# Side-chain swaps in an antibody Fv against a DUF1659 protein

The target was a DUF1659 domain-containing protein from Caldicellulosiruptor owensensis, or possibly one domain of it: MPAKPLTGSLQLKLENGTTSTGRIRFKTLSYDIKPNAQDVDVYQVGQAIASLQSKPLYTIIRSNNFELLY

The starting antibody Fv was: VH: DVQLVESGGGLVQPGGSRKLSCSASGFNFRVQIMHWVRQAPEKGLEWVAYIIGLTDTAYYADTVKGRFTISRDDPKNTLFLQMTSLRSEDTAMYYCVRADLNLYGRLSMFWGQGTTLTVSS VL: DIVMTQATSSVPVTPGESVSISCRSSKSLLNAYGQNFLYWFLQRPGQSPQLLIYRASNRASGVPDRFSGSGSGTAFTLTISRLEAEDVGVYYCMQYTIDSVTFGAGTKLELK

The site comprised a helix spanning D41 to L52, the following loop through L57, and neighbouring residues including Y31, I33 and K34. Binder residues are marked HC (heavy chain) or LC (light chain) and numbered sequentially along each chain; unmarked residues belong to the target. All structures and outcomes are computed predictions, not laboratory measurements.

## 1. HC V31L, HC L103M, LC N31L, LC Y96W

In the starting design, the first incumbent, HC V31 lay against D41, Q44 and V45, and HC L103 against Q47 and A50. LC N31 touched S54, and LC Y96 touched L52. The modelled interface deteriorated with these swaps. No reliable pose emerged, leaving the cause unclear.

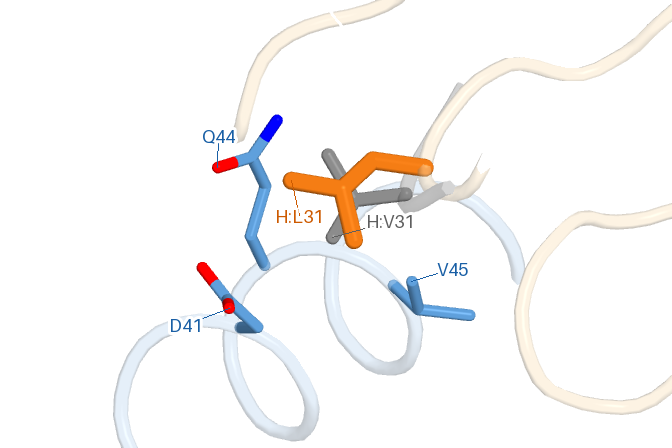
HC V31L is shown near D41, Q44 and V45, with the old side chain gray, the new one orange and target residues blue. Dashes in these pictures mark polar contacts in a single prediction; the discussion ignores those that don't recur across predictions.

## 2. HC N102L, LC F37N

HC N102 grazed S51, and LC F37 grazed S51, L52 and Q53. The pair made the modelled interface deteriorate. Both replacements only brushed S51, and neighbouring contacts shifted. Asparagine may have been too short to replace the ring.

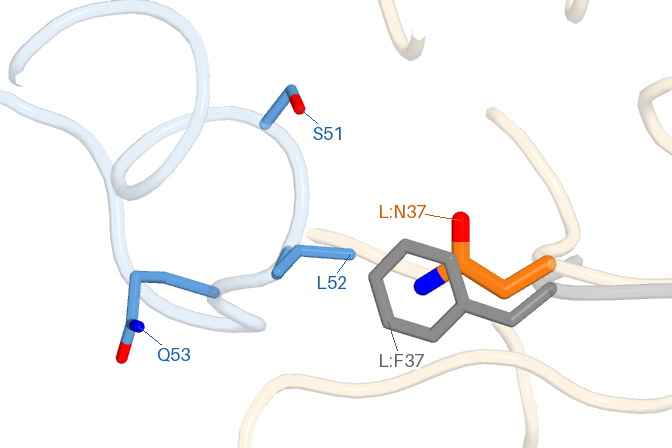
LC F37N is shown beside S51, L52 and Q53.

## 3. HC N28G, LC A32L, LC Y96R, LC I98L

HC N28 hydrogen-bonded to D41, LC A32 shared a backbone hydrogen bond with S54, and LC Y96 and LC I98 both contacted L52. The modelled interface deteriorated sharply, with no dependable pose. A charge beside nonpolar L52 was one possible cause.

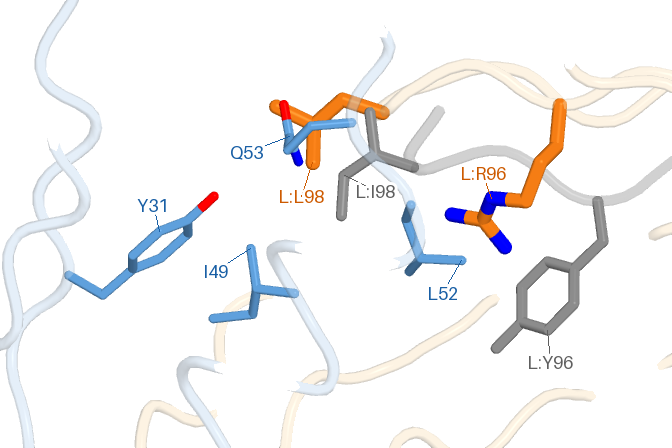
LC I98L and LC Y96R appear with I49, L52 and Q53.

## 4. HC R30S, HC T57V

HC R30 formed a salt bridge with D41, and HC T57 rested on Y31. The modelled interface improved, and both swaps entered the incumbent. HC S30 made no stable contact, so the bridge appeared dispensable. HC V57 stayed on Y31, where a methyl in place of a hydroxyl may have suited the aromatic ring.

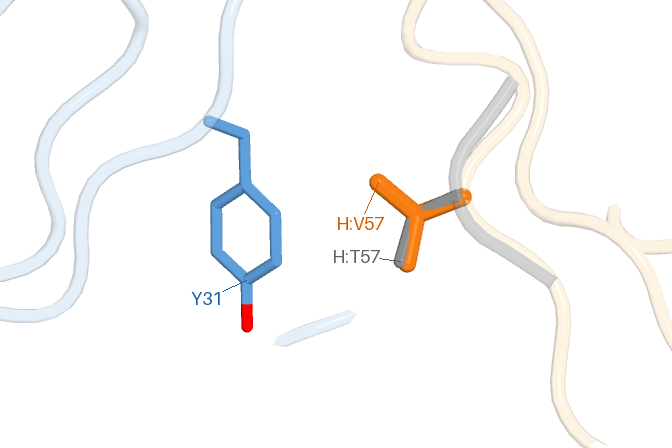
HC T57V is shown beside Y31.

## 5. HC L54G, HC N102R, HC L103I, LC Y33L

HC L54 covered A37, D41, V42 and V45 and shared a backbone hydrogen bond with K34. HC N102 grazed S51, HC L103 met A50 and S51, and LC Y33 met P56. A large deterioration followed, and the binder could not be placed reliably. Removing leucine from the target's two valines plausibly contributed.

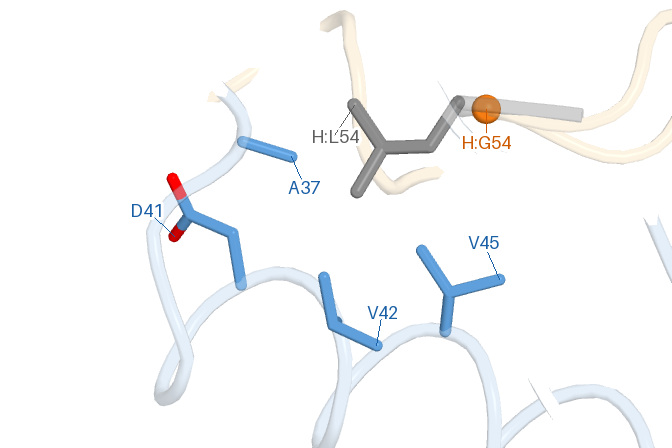
HC L54G appears with A37, D41, V42 and V45.

## 6. HC G53I, HC T55V, HC D100E, LC N31R

HC G53 skimmed V45, HC T55 rested on Y31, HC D100 lacked a stable contact, and LC N31 touched S54. Together the swaps improved the modelled interface, and all were kept. HC V55 remained on Y31, HC I53 had no steady partner, HC E100 brushed Q44, and LC R31 brushed Q53 and S54. The salt bridge from HC D56 to K34 disappeared. More nonpolar surface against Y31 may again have helped, although no swap was tested alone.

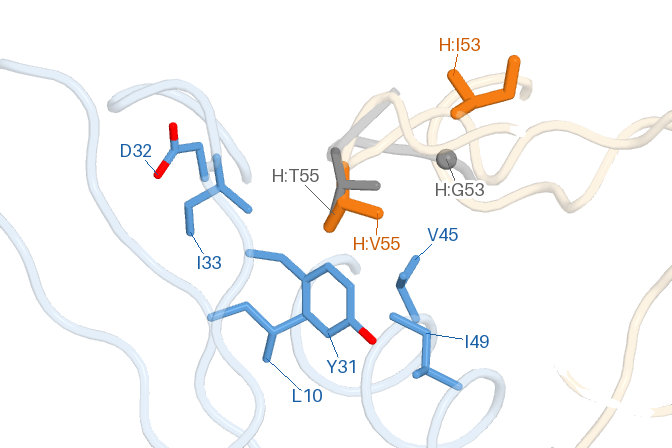
HC T55V and HC G53I appear with Y31, I33 and V45.

## 7. HC L54S, LC R31P

HC L54 now sat against I33, V42 and V45, while LC R31 skimmed Q53 and S54. This round's modelled interface deteriorated. LC P31 contacted S54, but HC S54 only grazed the target, and HC V31 lost Q44 and V45. Serine was probably too small and polar for this patch.

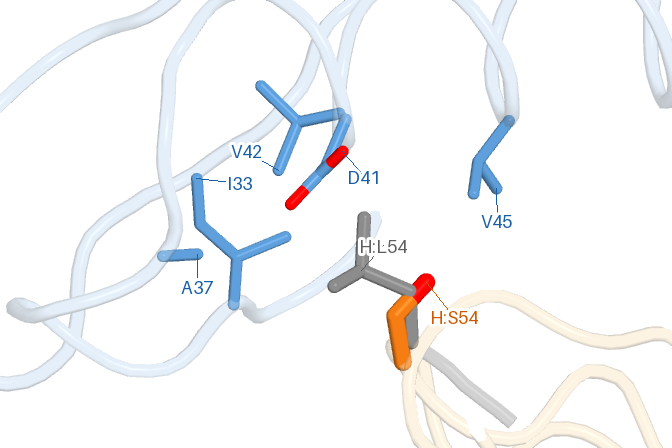
HC L54S is shown near I33, V42 and V45.

## 8. HC V55Y, LC R31K

HC V55 rested on Y31, and LC R31 lightly touched Q53 and S54. The modelled interface deteriorated greatly. HC Y55 added contacts with L10, I33, V45 and G46 and hydrogen bonds to the helix backbone, while LC K31 grazed S51 through Q53. However, HC N28 lost its bond to D41, and HC V31 lost Q44 and V45. The large ring may have gained its contacts by displacing other parts of the binder.

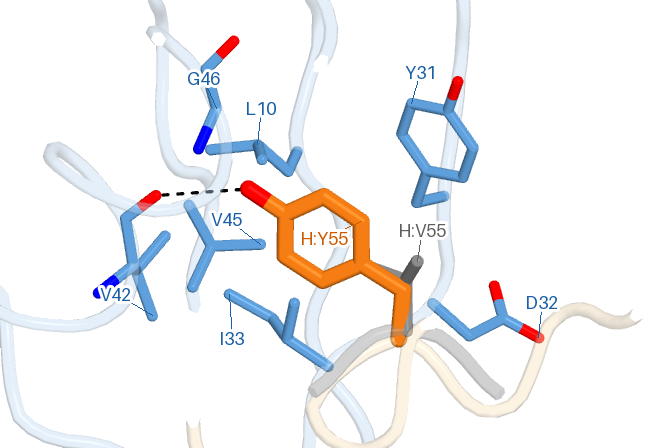
HC V55Y appears with L10, Y31, I33, V42, V45 and G46.

## 9. HC V55I, LC F37Q

HC V55 contacted Y31, and LC F37 contacted S51. The modelled interface was essentially unchanged, so the incumbent stood. HC I55 kept Y31, while LC Q37 hydrogen-bonded to the S51 backbone and reached L52. Losses elsewhere, including HC V57 against Y31, may have offset these gains.

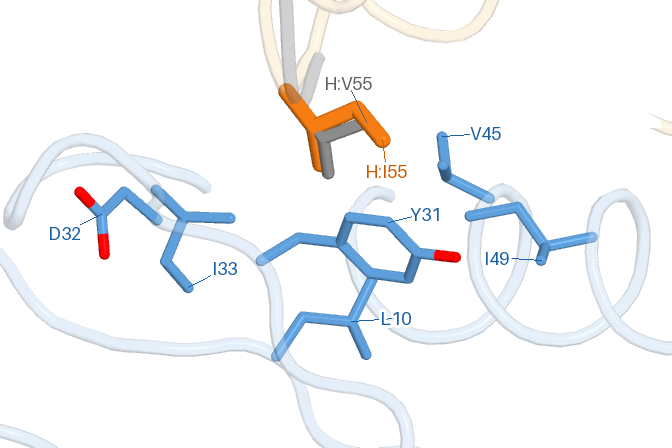
HC V55I is shown near Y31, I33 and I49.

## 10. HC V55W, LC Y96F

HC V55 lay against Y31, and LC Y96 against L52. Deterioration was severe, leaving no trustworthy pose. Given round 8, excess bulk at HC 55 was the likelier cause.

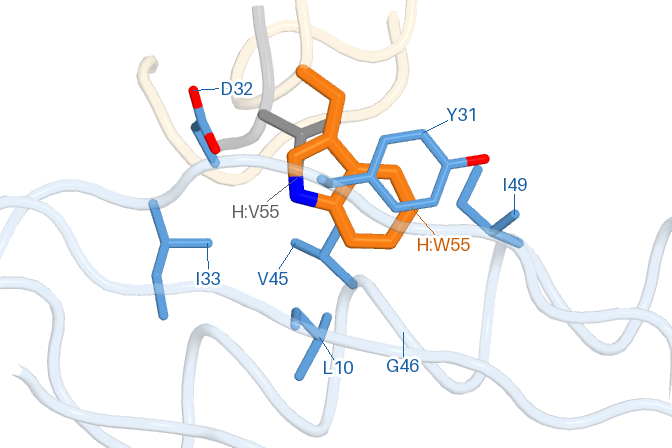
HC V55W appears with L10, Y31, I33 and V45.

## 11. HC I52V, HC Y104R

HC I52 contacted I49, and HC Y104 grazed S51. With both swapped, the modelled interface deteriorated. HC V52 still met I49, and HC R104 made no lasting contact. These small differences did not clearly explain the result.

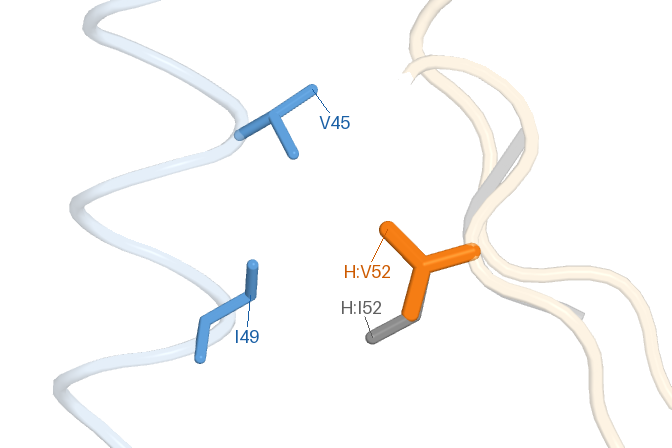
HC I52V is shown beside V45 and I49.

## 12. HC Y104F, LC Y96D

HC Y104 skimmed S51, while LC Y96 rested on L52. The result was a deterioration of the modelled interface. HC F104 had no steady partner, LC D96 scarcely reached L52, and HC L101 lost L52. A short carboxylate probably made poor cover for that leucine.

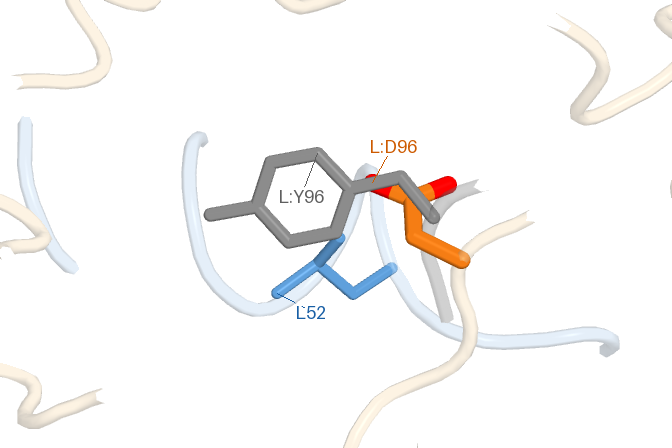
LC Y96D is shown beside L52.

## 13. HC N28R, HC V57F, HC L101I, LC A32K

HC N28 hydrogen-bonded to D41, HC V57 touched Y31, HC L101 met S51 and L52, and LC A32 met P56. The modelled interface deteriorated, even though HC R28 formed a salt bridge with D41 and LC K32 bonded to the backbones of A50 and Q53. HC F57 kept Y31, and HC I101 kept only L52. The contacts offered no clear explanation.

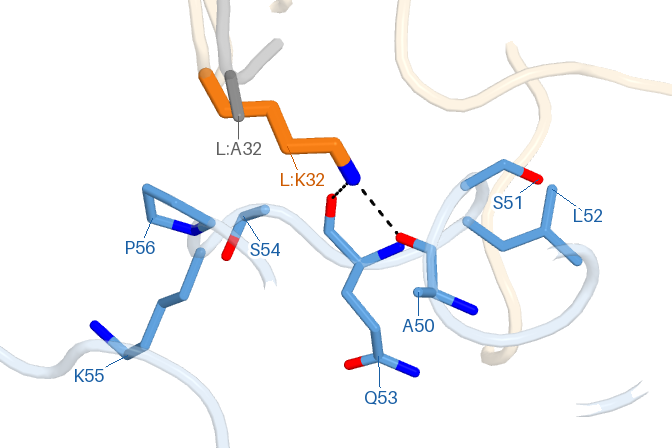
LC A32K appears with A50, Q53, K55 and P56.

## 14. HC I52L, LC Y96N

HC I52 sat against I49, and LC Y96 against L52. The modelled interface suffered a steep deterioration. HC L52 retained I49, but LC N96 only brushed L52, and HC L101 lost S51 and L52. The resemblance to round 12 suggested that losing the ring mattered even without adding a charge.

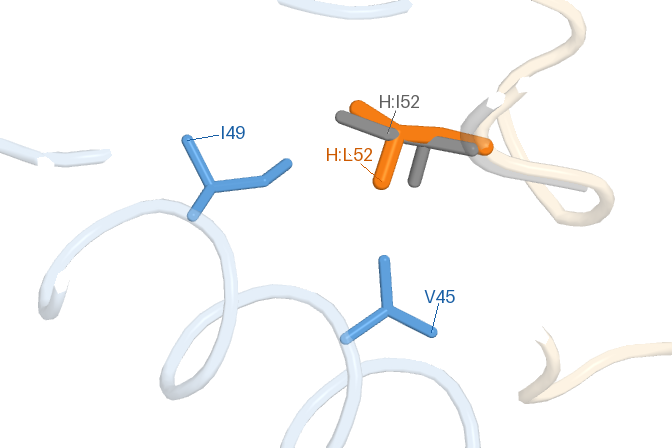
HC I52L is shown beside V45 and I49.

## 15. HC L107D, LC F37H

HC L107 had no stable target contact, and LC F37 rested on S51. The modelled interface improved, making this design the incumbent. HC D107 also lacked a steady contact, whereas LC H37 touched S51 and L52 and hydrogen-bonded to the S51 backbone. Histidine may have helped by combining a ring with a polar group at the helix end, though its effect was not isolated.

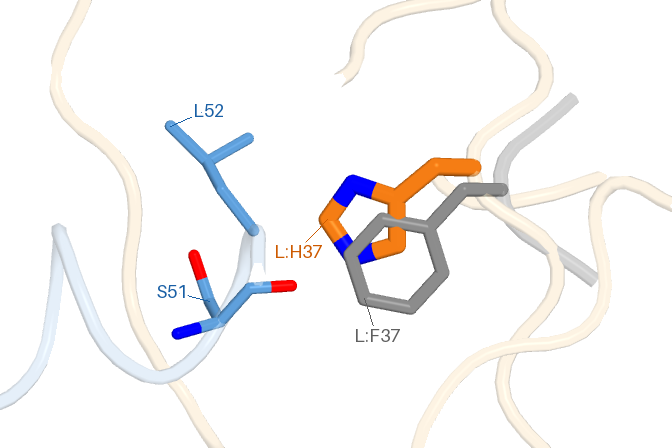
LC F37H appears with S51 and L52.

## 16. HC L54I, LC Y33F

HC L54 covered V42 and V45, while LC Y33 touched P56 and hydrogen-bonded to the L57 backbone. Under these swaps the modelled interface deteriorated. HC I54 kept both valines and added A37 and D41, while LC F33 kept P56 but lost the bond. Either the missing hydroxyl or the altered branching could have been responsible.

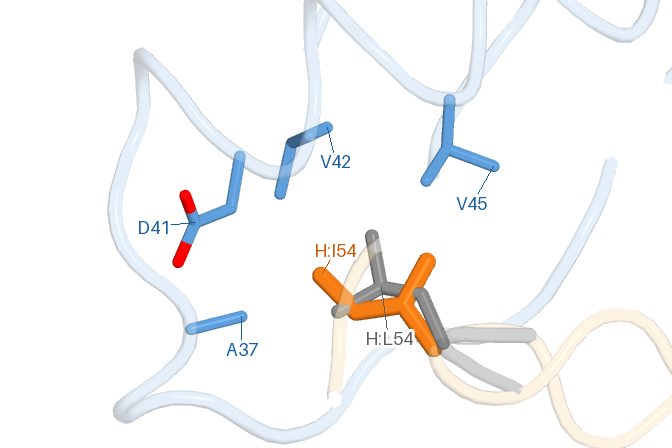
HC L54I is shown near A37, D41, V42 and V45.

## 17. HC S30M, HC L103P, LC Y96F, LC I98L

HC S30 grazed D41 and V45, HC L103 met Q47, A50 and S51, and LC Y96 and LC I98 contacted L52. The modelled interface improved, and all four swaps were retained. LC F96 stayed on L52, while LC L98 added a backbone hydrogen bond with L52 and contact with Q53. HC P103 kept Q47 and S51, HC M30 remained peripheral, and LC Y33 left P56 and L57. A better fit around L52 was a plausible reason.

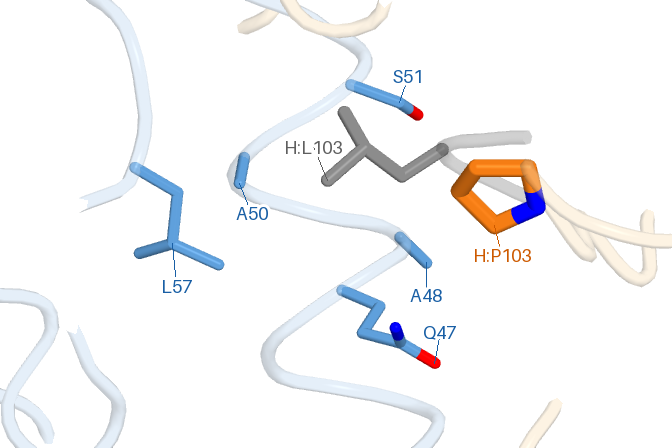
HC L103P appears with Q47, A50 and S51.

## The resulting design

Round 17 gave the best design, with a confidently modelled interface greatly improved over the start: VH: DVQLVESGGGLVQPGGSRKLSCSASGFNFMVQIMHWVRQAPEKGLEWVAYIIILVDVAYYADTVKGRFTISRDDPKNTLFLQMTSLRSEDTAMYYCVRAELNPYGRDSMFWGQGTTLTVSS VL: DIVMTQATSSVPVTPGESVSISCRSSKSLLRAYGQNHLYWFLQRPGQSPQLLIYRASNRASGVPDRFSGSGSGTAFTLTISRLEAEDVGVYYCMQFTLDSVTFGAGTKLELK

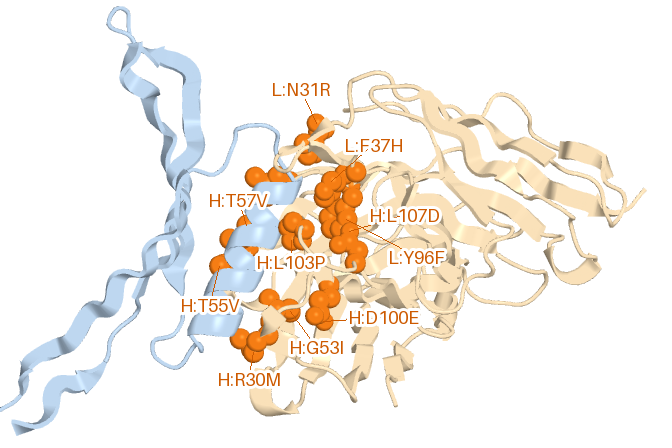
The final complex is shown with the target pale blue, the binder pale orange and side chains that differ from the start as orange spheres.

## What the target wants from a binder

The predictions favored fitted nonpolar side chains along the helix and nearby strand: HC V31 and HC L54 on V45, HC I52 on I49, and HC V55 and HC V57 on Y31. Around L52 they favored HC L101, LC L98 and a phenylalanine or tyrosine at LC 96. Hydrogen bonds complemented this packing, from HC N28 to D41, HC E100 and HC N102 to Q44, and LC H37 to the S51 backbone.

Because swaps always came in groups, these preferences remain inferences. The predictions disfavored large aromatics at HC 55, glycine or serine at HC 54, and charged or small polar residues at LC 96. Even conservative swaps at HC 52 and HC 54 appeared only in poorer designs, and extra hydrogen bonds or salt bridges did not ensure a better modelled interface.